Editing a minibinder against 4a-hydroxytetrahydrobiopterin dehydratase

The target is a bacterial 4a-hydroxytetrahydrobiopterin dehydratase, with this sequence: MAREFTIYDDQQVAQRLGRELPSWEFKDGWIRRQYKTGGWPYTLMLVNAIGYIAEAAFHHPDLNVSWAEVHVKLMTHAAKGITDNDFELAKRIEAMAIWLPDDSEALDGFEKGMKKKWIR

The binder starts from this parent sequence: DESFETTVTDDDVEELRIRGYLFPKDGVIDLILASVIYYTDDDDDDVPDIVIRYFKEFLDDFIKKYPDYDYSIEFESDEKNDTYTLFVTMTKR

Co-folded model of the target and the binder:
């Protein structure tokens, strides 16, 4: 199938982020997320996890990595804009990054009820 | 097309970020306010009240700045992630 994109204009992008990914920002043609972590090992773990998801989806963000921070930027270069690929990948990254096992009776090594996150 | 971000610190909040986007076109202004909140303790039952207070303050500022508009408001929340969004459509009278 030929690659056809729905390309969202700036208002559509901002509206969709507000509904689906409010922690993400639309700026300078990119959807963006600044993750803060508990330190360098957690930062590298996050980078590797994002890398896995991006390669599995074959859609790749730009990453800026520094001490306890990862800045994730997404756009679709072939479309010169923001597409459903950017939103879908962003949602999978967000779900992984902020996930806690507080919704499972299994995985009892995690102390249920804690809100403290080492990635935010 | 304008965007802004404000970070607020409160006694009960480690960090509250409010992002705004403005899209003026043909007598209509769409304003989107999105918030992310992080707490200093686990039993804060005031989350909606804190966000609502700051959203009201922002909206009051817009009403003063753009008094000749009708305001239509939609509020959305994600309880799981403590995120809140206010969608405002401002239509010139």
């Amino acid at each position: 199938m030929a690659r056809e994109f729905t390309i969202y204009d700036d208002q559509q992008v901002a509206q969709r982020l507000g509904r689906e990914l409010p922690s993400w920002e639309f700026k300078d043609g990119w959807i963006r997320r600044q993750y803060k972590t508990g330190g360098w090992p957690y930062t590298l773990m996050l980078v590797n996890a994002i890398g896995y998801i991006a390669e599995a989806a074959f859609h790749h963000p730009d990453l800026n990595v520094s001490w306890a921070e990862v800045h994730v930027k997404l756009m679709t270069h072939a479309a010169k804009g923001i597409t459903d690929n950017d939103f879908e990948l962003a949602k999978r990254i967000e779900a992984m990054a902020i996930w806690l096992p507080d919704d499972s009776e299994a995985l009892d090594g995690f102390e249920k009820g804690m809100k403290k996150k080492w990635i935010r | 097309d304008e965007s802004f971000e404000t970070t607020v610190t409160d006694d009960d909040v480690e960090e509250l970020r409010i992002r705004g986007y403005l899209f003026p076109k043909d007598g209509v202004i769409d304003l989107i306010l999105a918030s992310v909140i992080y707490y200093t303790d686990d039993d804060d039952d005031d989350v909606p009240d804190i966000v609502i207070r700051y959203f009201k303050e922002f909206l009051d500022d817009f009403i003063k700045k753009y008094p000749d508009y009708d305001y239509s408001i939609e509020f959305e929340s994600d309880e799981k992630n403590d995120t809140y969004t206010l969608f405002v459509t401002m239509t010139k009278r």

Every structure and effect described here is a computed prediction, and none comes from a binding measurement.

Variant 1. The edits are E14K+E15L+K80D. Binder E14 and E15 form salt bridges with target R120 and K36, respectively, while the binder's loop residue K80 has no consistent partner. The combination is predicted to weaken binding greatly, and the parent sequence stays. No reliable complex emerges, plausibly because two acids facing positive side chains give way to a like charge and a hydrophobic group.

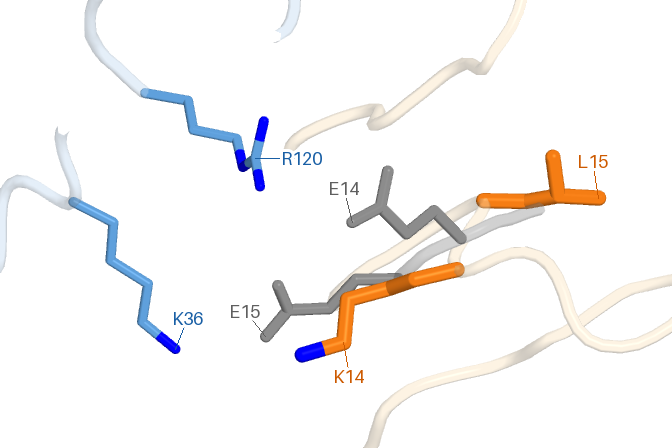
Binder edits E14K and E15L are shown with target K36 and R120, with old side chains in gray, new ones in orange and target residues in blue. Dashes in these pictures mark polar contacts in a single prediction; some don't hold up in repeat predictions, and the text doesn't count them.

Variant 2. In R17Y+F87Y, binder R17 starts near the like charge of target K36, and binder F87 rests on Q15, G18 and R19 of a target helix. Predicted binding weakens sharply, so both edits are dropped. The binder finds no convincing placement. The added hydroxyl at position 87 may fit poorly against the helix, although R17Y could equally be responsible.

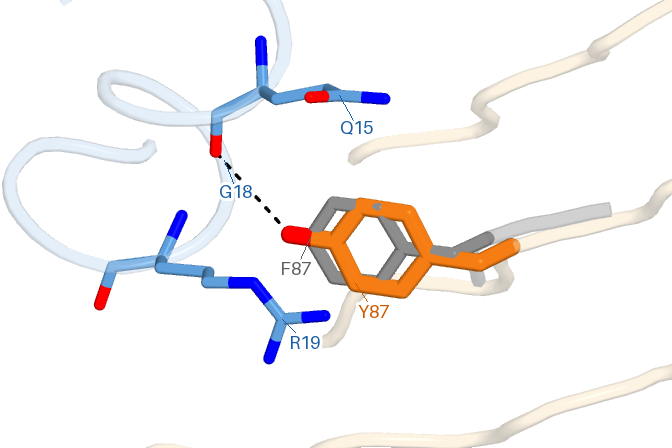
Binder edit F87Y is shown with target Q15, G18 and R19.

Variant 3. This variant carries A34M+D44T+T85S. Binder A34 only grazes target P22, D44 lies in a loop without a regular partner, and T85 sits against target G18, hydrogen bonding to its backbone. The edits are predicted to strengthen binding, and all enter the parent sequence. Binder M34 now lies against target L17, G18 and P22, S85 preserves the threonine's contacts, and T44 remains unengaged. Methionine probably fills space that alanine left open, though its contribution is not isolated.

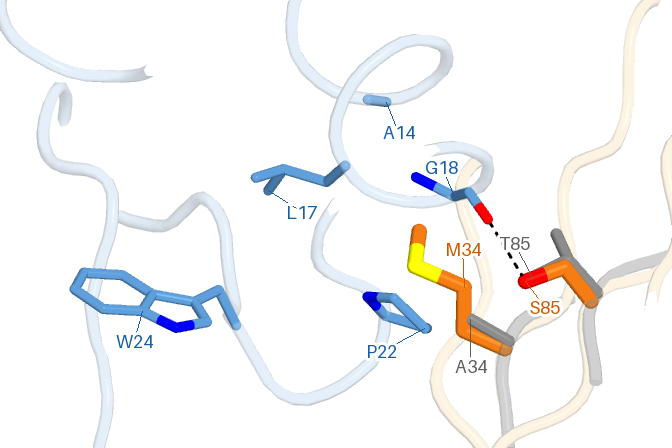
Binder edits A34M and T85S are shown with target A14, L17, G18, P22 and W24.

Variant 4. E74D+F87I alters binder E74, which pairs with the charge of target R19, and binder F87, which covers target G18 and R19. Binding is predicted to weaken greatly, and the parent sequence is kept. No dependable bound arrangement is found. A shorter acid may fail to reach the arginine, and isoleucine may cover the helix less well than a flat ring.

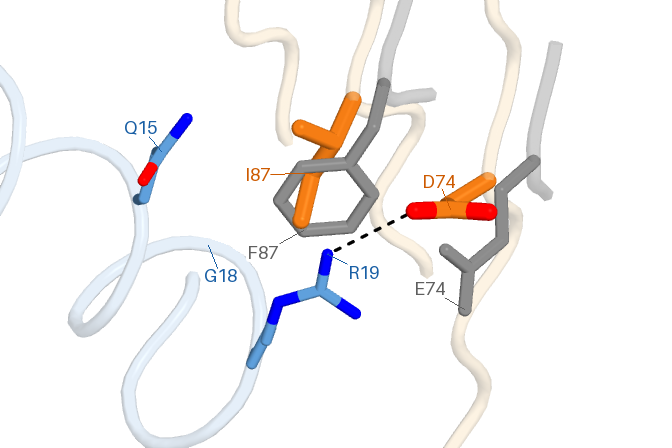
Binder edits F87I and E74D are shown with target Q15, G18 and R19.

Variant 5. The edits are E5K+Y21R. Binder E5 is near the similarly charged target E25, while binder Y21 contacts target A14 and F26 and hydrogen bonds to the latter's backbone. The pair is predicted to weaken binding severely and is discarded. The complex cannot be modelled with confidence. Any relief of repulsion at position 5 is perhaps outweighed by replacing an aromatic ring with a charge on a nonpolar surface.

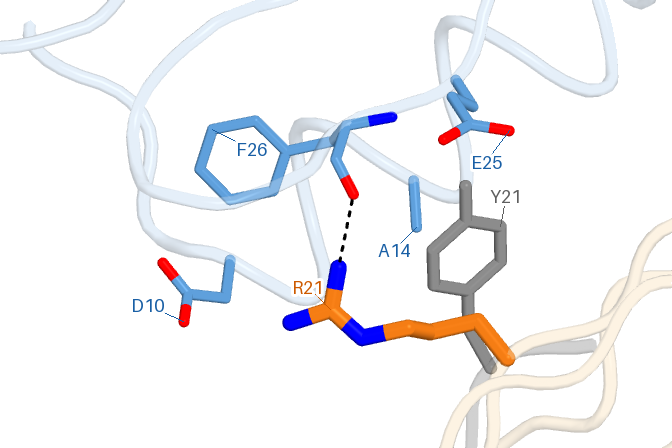
Binder edit Y21R is shown with target D10, A14, E25 and F26.

Variant 6. D30T+D46G changes binder D30, which touches and hydrogen bonds to target Q11, and D46, a loop residue with no lasting target contact. Predicted binding strengthens, and this becomes the parent sequence. Binder T30 keeps both interactions with target Q11, and G46 has no steady partner. Elsewhere, binder F87 regains contact with target Q15, and binder R17 no longer sits close to target K36. A neutral hydroxyl seems sufficient beside the glutamine, but either edit could underlie the gain.

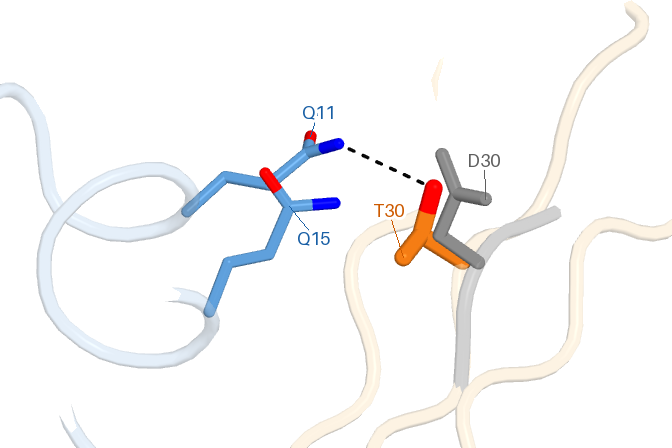
Binder edit D30T is shown with target Q11 and Q15.

Variant 7. In M34F+Y38F, the starting contacts are binder M34 with target L17, G18 and P22, and binder Y38 with target R120. A large weakening of binding is predicted, so neither edit is kept. Binder F38 still meets target R120, but F34 misses target L17. Hydrogen bonds also disappear from binder R19 to the target S23 backbone and from binder T30 to target Q11. A rigid ring at position 34 may fit less well than flexible methionine and disturb its neighbors.

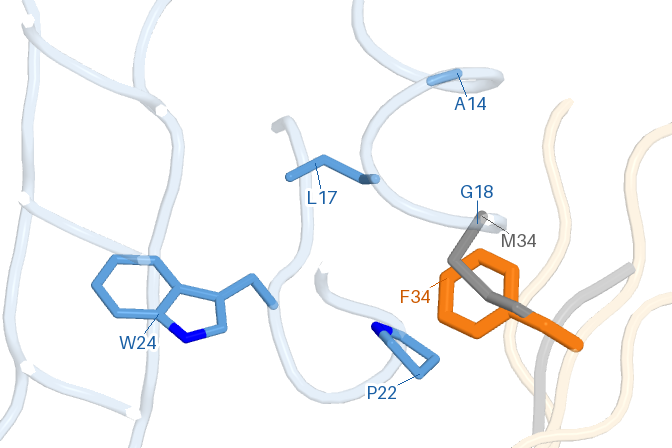
Binder edit M34F is shown with target A14, L17, G18, P22 and W24.

Variant 8. The edits are F23K+M34A. Binder F23 lies across D10, Q11 and A14 of the target helix, and M34 meets target L17, G18 and P22 further along. Together they are predicted to weaken binding greatly, leaving the parent sequence unchanged. Binder K23 makes no stable contact, A34 reaches only target P22, and binder Y21 loses its hydrogen bond to target F26. The likely cost is reduced nonpolar coverage at both ends of this surface.

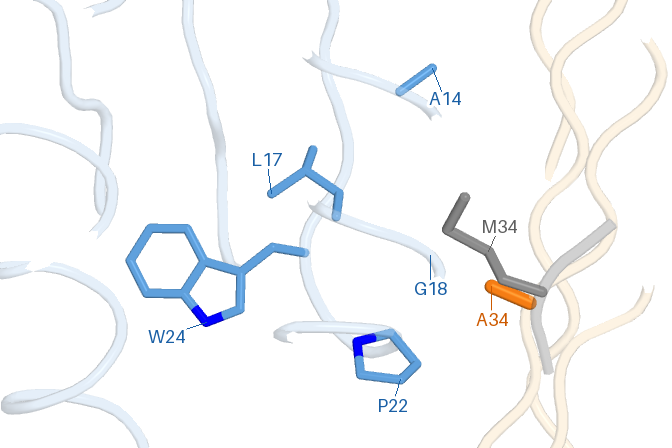
Binder edit M34A is shown with target A14, L17, G18, P22 and W24.

Variant 9. Here the edits are E15D+R19F+D41M. Binder E15 forms a salt bridge with target R120, binder R19 leans on target E25 and hydrogen bonds to the target S23 backbone, and binder D41 brushes target K115. Predicted binding weakens sharply, and the variant is set aside. Binder D15 pairs with target K36 instead, binder E14 also loses target R120, and M41 has no steady partner. Binder F19 still touches target E25 but cannot donate a side-chain hydrogen bond. These polar losses probably add up.

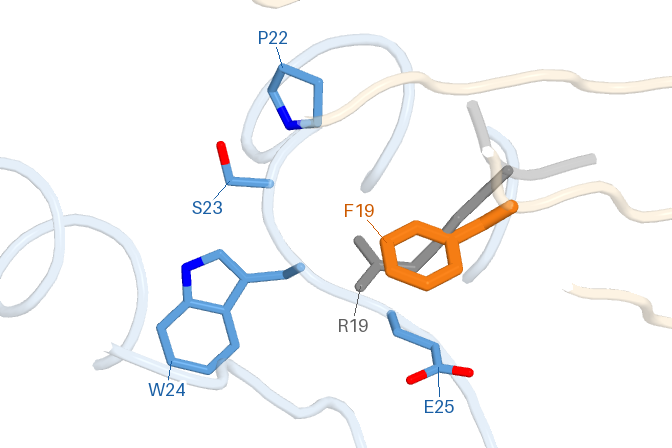
Binder edit R19F is shown with target P22, S23, W24 and E25.

Variant 10. I32V+V36I+T83M involves binder I32, which rests on target A14 and Q15, V36, which skims target S23, and T83, which sits on target P22. The set is predicted to weaken binding greatly and is not carried forward. Binder V32 and M83 keep the same partners, and I36 presses more fully against target S23. These contacts do not explain the loss.

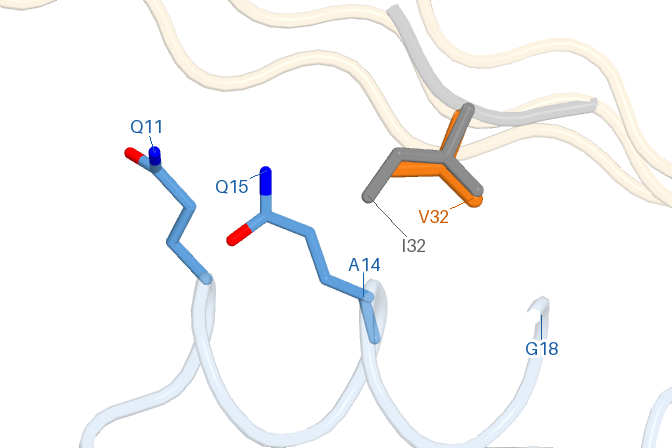
Binder edit I32V is shown with target Q11, A14, Q15 and G18.

Variant 11. In E15D+P67S+T83R, binder E15 begins paired with target R120, loop residue P67 has no regular target contact, and T83 touches target P22. A severe weakening of binding is predicted, and the parent sequence stands. No trustworthy pose results. The shorter acid may again struggle to reach the target arginine, though losing a proline or adding bulk at position 83 could also matter.

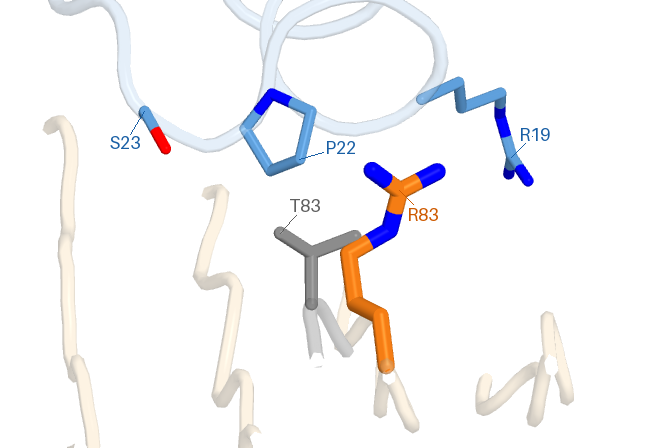
Binder edit T83R is shown with target R19, P22 and S23.

Variant 12. I32V+T83I returns to binder I32, on target A14 and Q15, and binder T83, on target P22. Binding is predicted to weaken, so the edits are dropped. Both new residues retain those partners. Variant 10 shares I32V, suggesting that the smaller valine fills this spot less well, but both variants also remove the hydroxyl of binder T83.

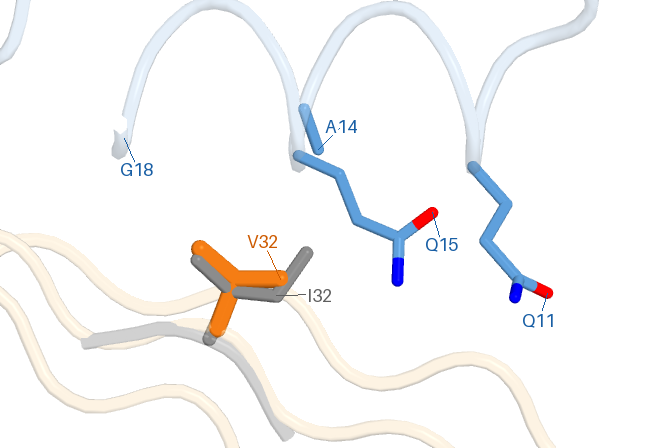
Binder edit I32V is shown with target Q11, A14, Q15 and G18.

Variant 13. The edits are I63V+M90F, at a binder helix position and a binder strand position that have no consistent contact with the target. They are predicted to strengthen binding and join the parent sequence. Neither new residue engages the target, although binder R17 is no longer close to the like charge of target R120. An adjustment of the binder's own packing is possible, but direct contacts offer little explanation.

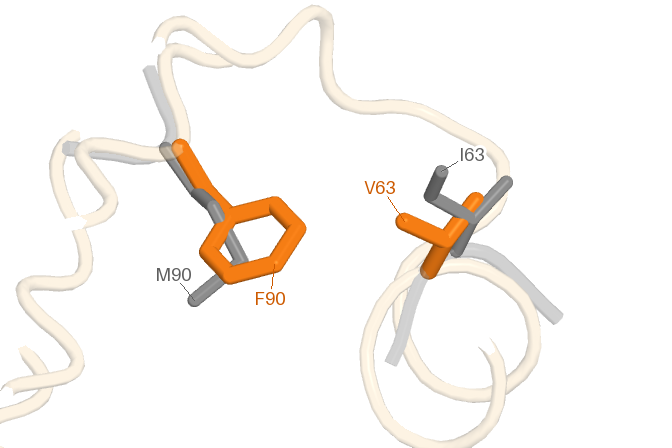
Binder edits I63V and M90F are shown, with no target residue near enough to be drawn.

Variant 14. K25I+N81I replaces binder K25, which lightly touches target Q11, and the binder's loop residue N81, which rests on target I98. Predicted binding weakens, and the parent sequence is retained. The isoleucines make much the same contacts as before, leaving the cause unclear. Added hydrophobicity at these positions brings no evident benefit.

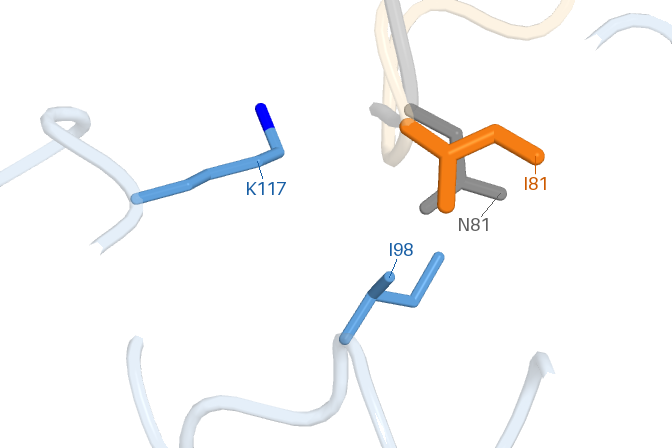
Binder edit N81I is shown with target I98 and K117.

Variant 15. In Y38F+T83R, binder Y38 starts against target R120 and binder T83 against target P22. The pair is predicted to weaken binding and is not adopted. Both contacts survive, and binder R83 adds a hydrogen bond to target S23 and a salt bridge with target E94. However, it also approaches the positive target R33, while binder R19 loses its hydrogen bond to the target S23 backbone. These costs, or the missing hydroxyl at position 38, may outweigh the new bonds.

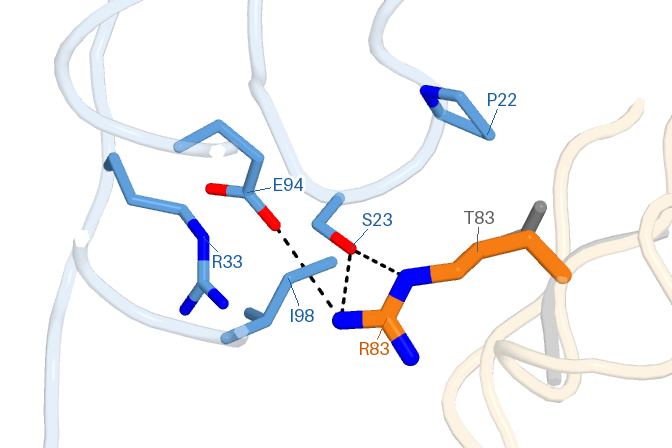
Binder edit T83R is shown with target P22, S23, R33, E94 and I98.

Variant 16. The edits are F23P+K80R. Binder F23 covers target D10, Q11 and A14, whereas binder K80 only brushes target D102, D103 and K117. Binding is predicted to weaken greatly, so the parent sequence stays. No reliable complex forms in the prediction. Proline seems the likelier cause, since it removes the aromatic ring and interrupts backbone hydrogen bonding in a strand.

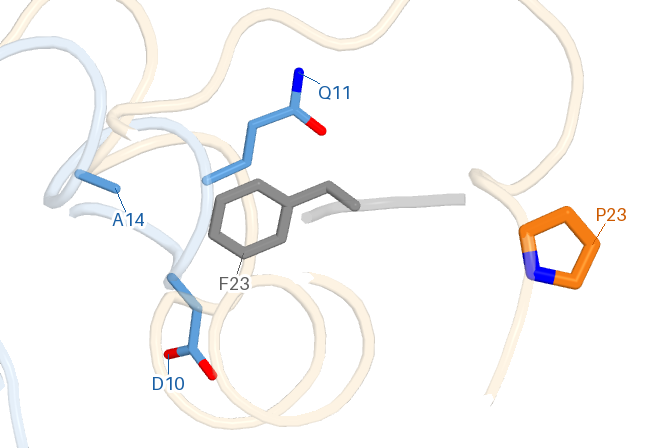
Binder edit F23P is shown with target D10, Q11 and A14, with the variant laid onto the parent sequence's pose.

Variant 17. E15D+F23S changes binder E15, which now forms salt bridges with target K36 and R120, and binder F23, on target D10, Q11 and A14. Predicted binding weakens sharply, and both edits are discarded. Binder D15 scarcely reaches either positive residue. Binder S23 touches and hydrogen bonds to target Q11 alone, Y21 shifts from target F26 toward Q11, and M34 loses target L17. The new polar contacts apparently cannot make up for shorter reach and lost aromatic packing.

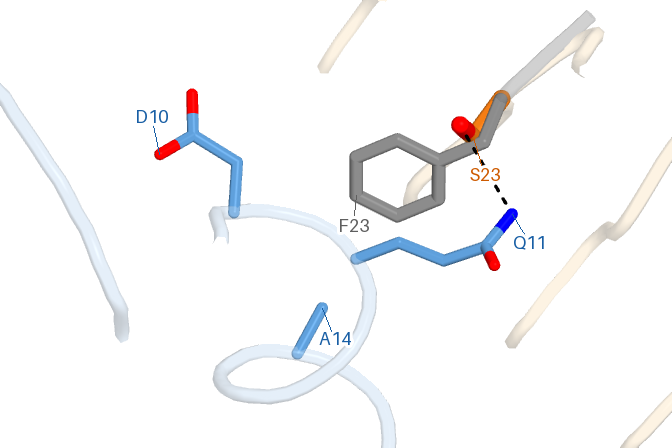
Binder edit F23S is shown with target D10, Q11 and A14.

The best design is variant 13, which carries D30T+A34M+D44T+D46G+I63V+T85S+M90F relative to the start. It has a confidently modelled interface and is predicted to bind much more strongly than the starting design.

Its sequence is: DESFETTVTDDDVEELRIRGYLFPKDGVITLILMSVIYYTDDDTDGVPDIVIRYFKEFLDDFVKKYPDYDYSIEFESDEKNDTYSLFVTFTKR

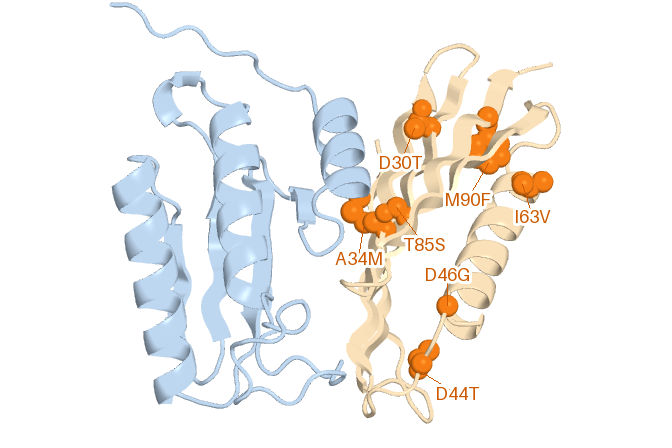
The whole final complex is shown with the target in pale blue, the binder in pale orange and the side chains that differ from the start as orange spheres.

The predictions favor a binder sheet that covers the target surface from D10 to P22 with well-fitted, largely nonpolar side chains. On the binder, this means aromatic Y21 and F23 around target A14, I32 on target A14 and Q15, flexible M34 reaching target L17, and F87 over target Q15, G18 and R19. Small hydroxyl residues suit binder position 30 beside target Q11, position 83 on target P22, and position 85 at the target G18 backbone.

Around this patch, the predictions favor polar groups with enough reach. Binder glutamates 14 and 15 serve the positive target pair K36 and R120, glutamates 74 and 76 engage target R19, and binder R19 hydrogen bonds to the target S23 backbone. Binder Y38 is best left against target R120.

Since every variant combines edits, these preferences are inferences. The predictions argue against shortening or neutralizing the paired acids, replacing the aromatics at binder positions 21, 23 and 87, shrinking I32, putting a ring or alanine at 34, and enlarging T83, even when the larger side chain makes new bonds.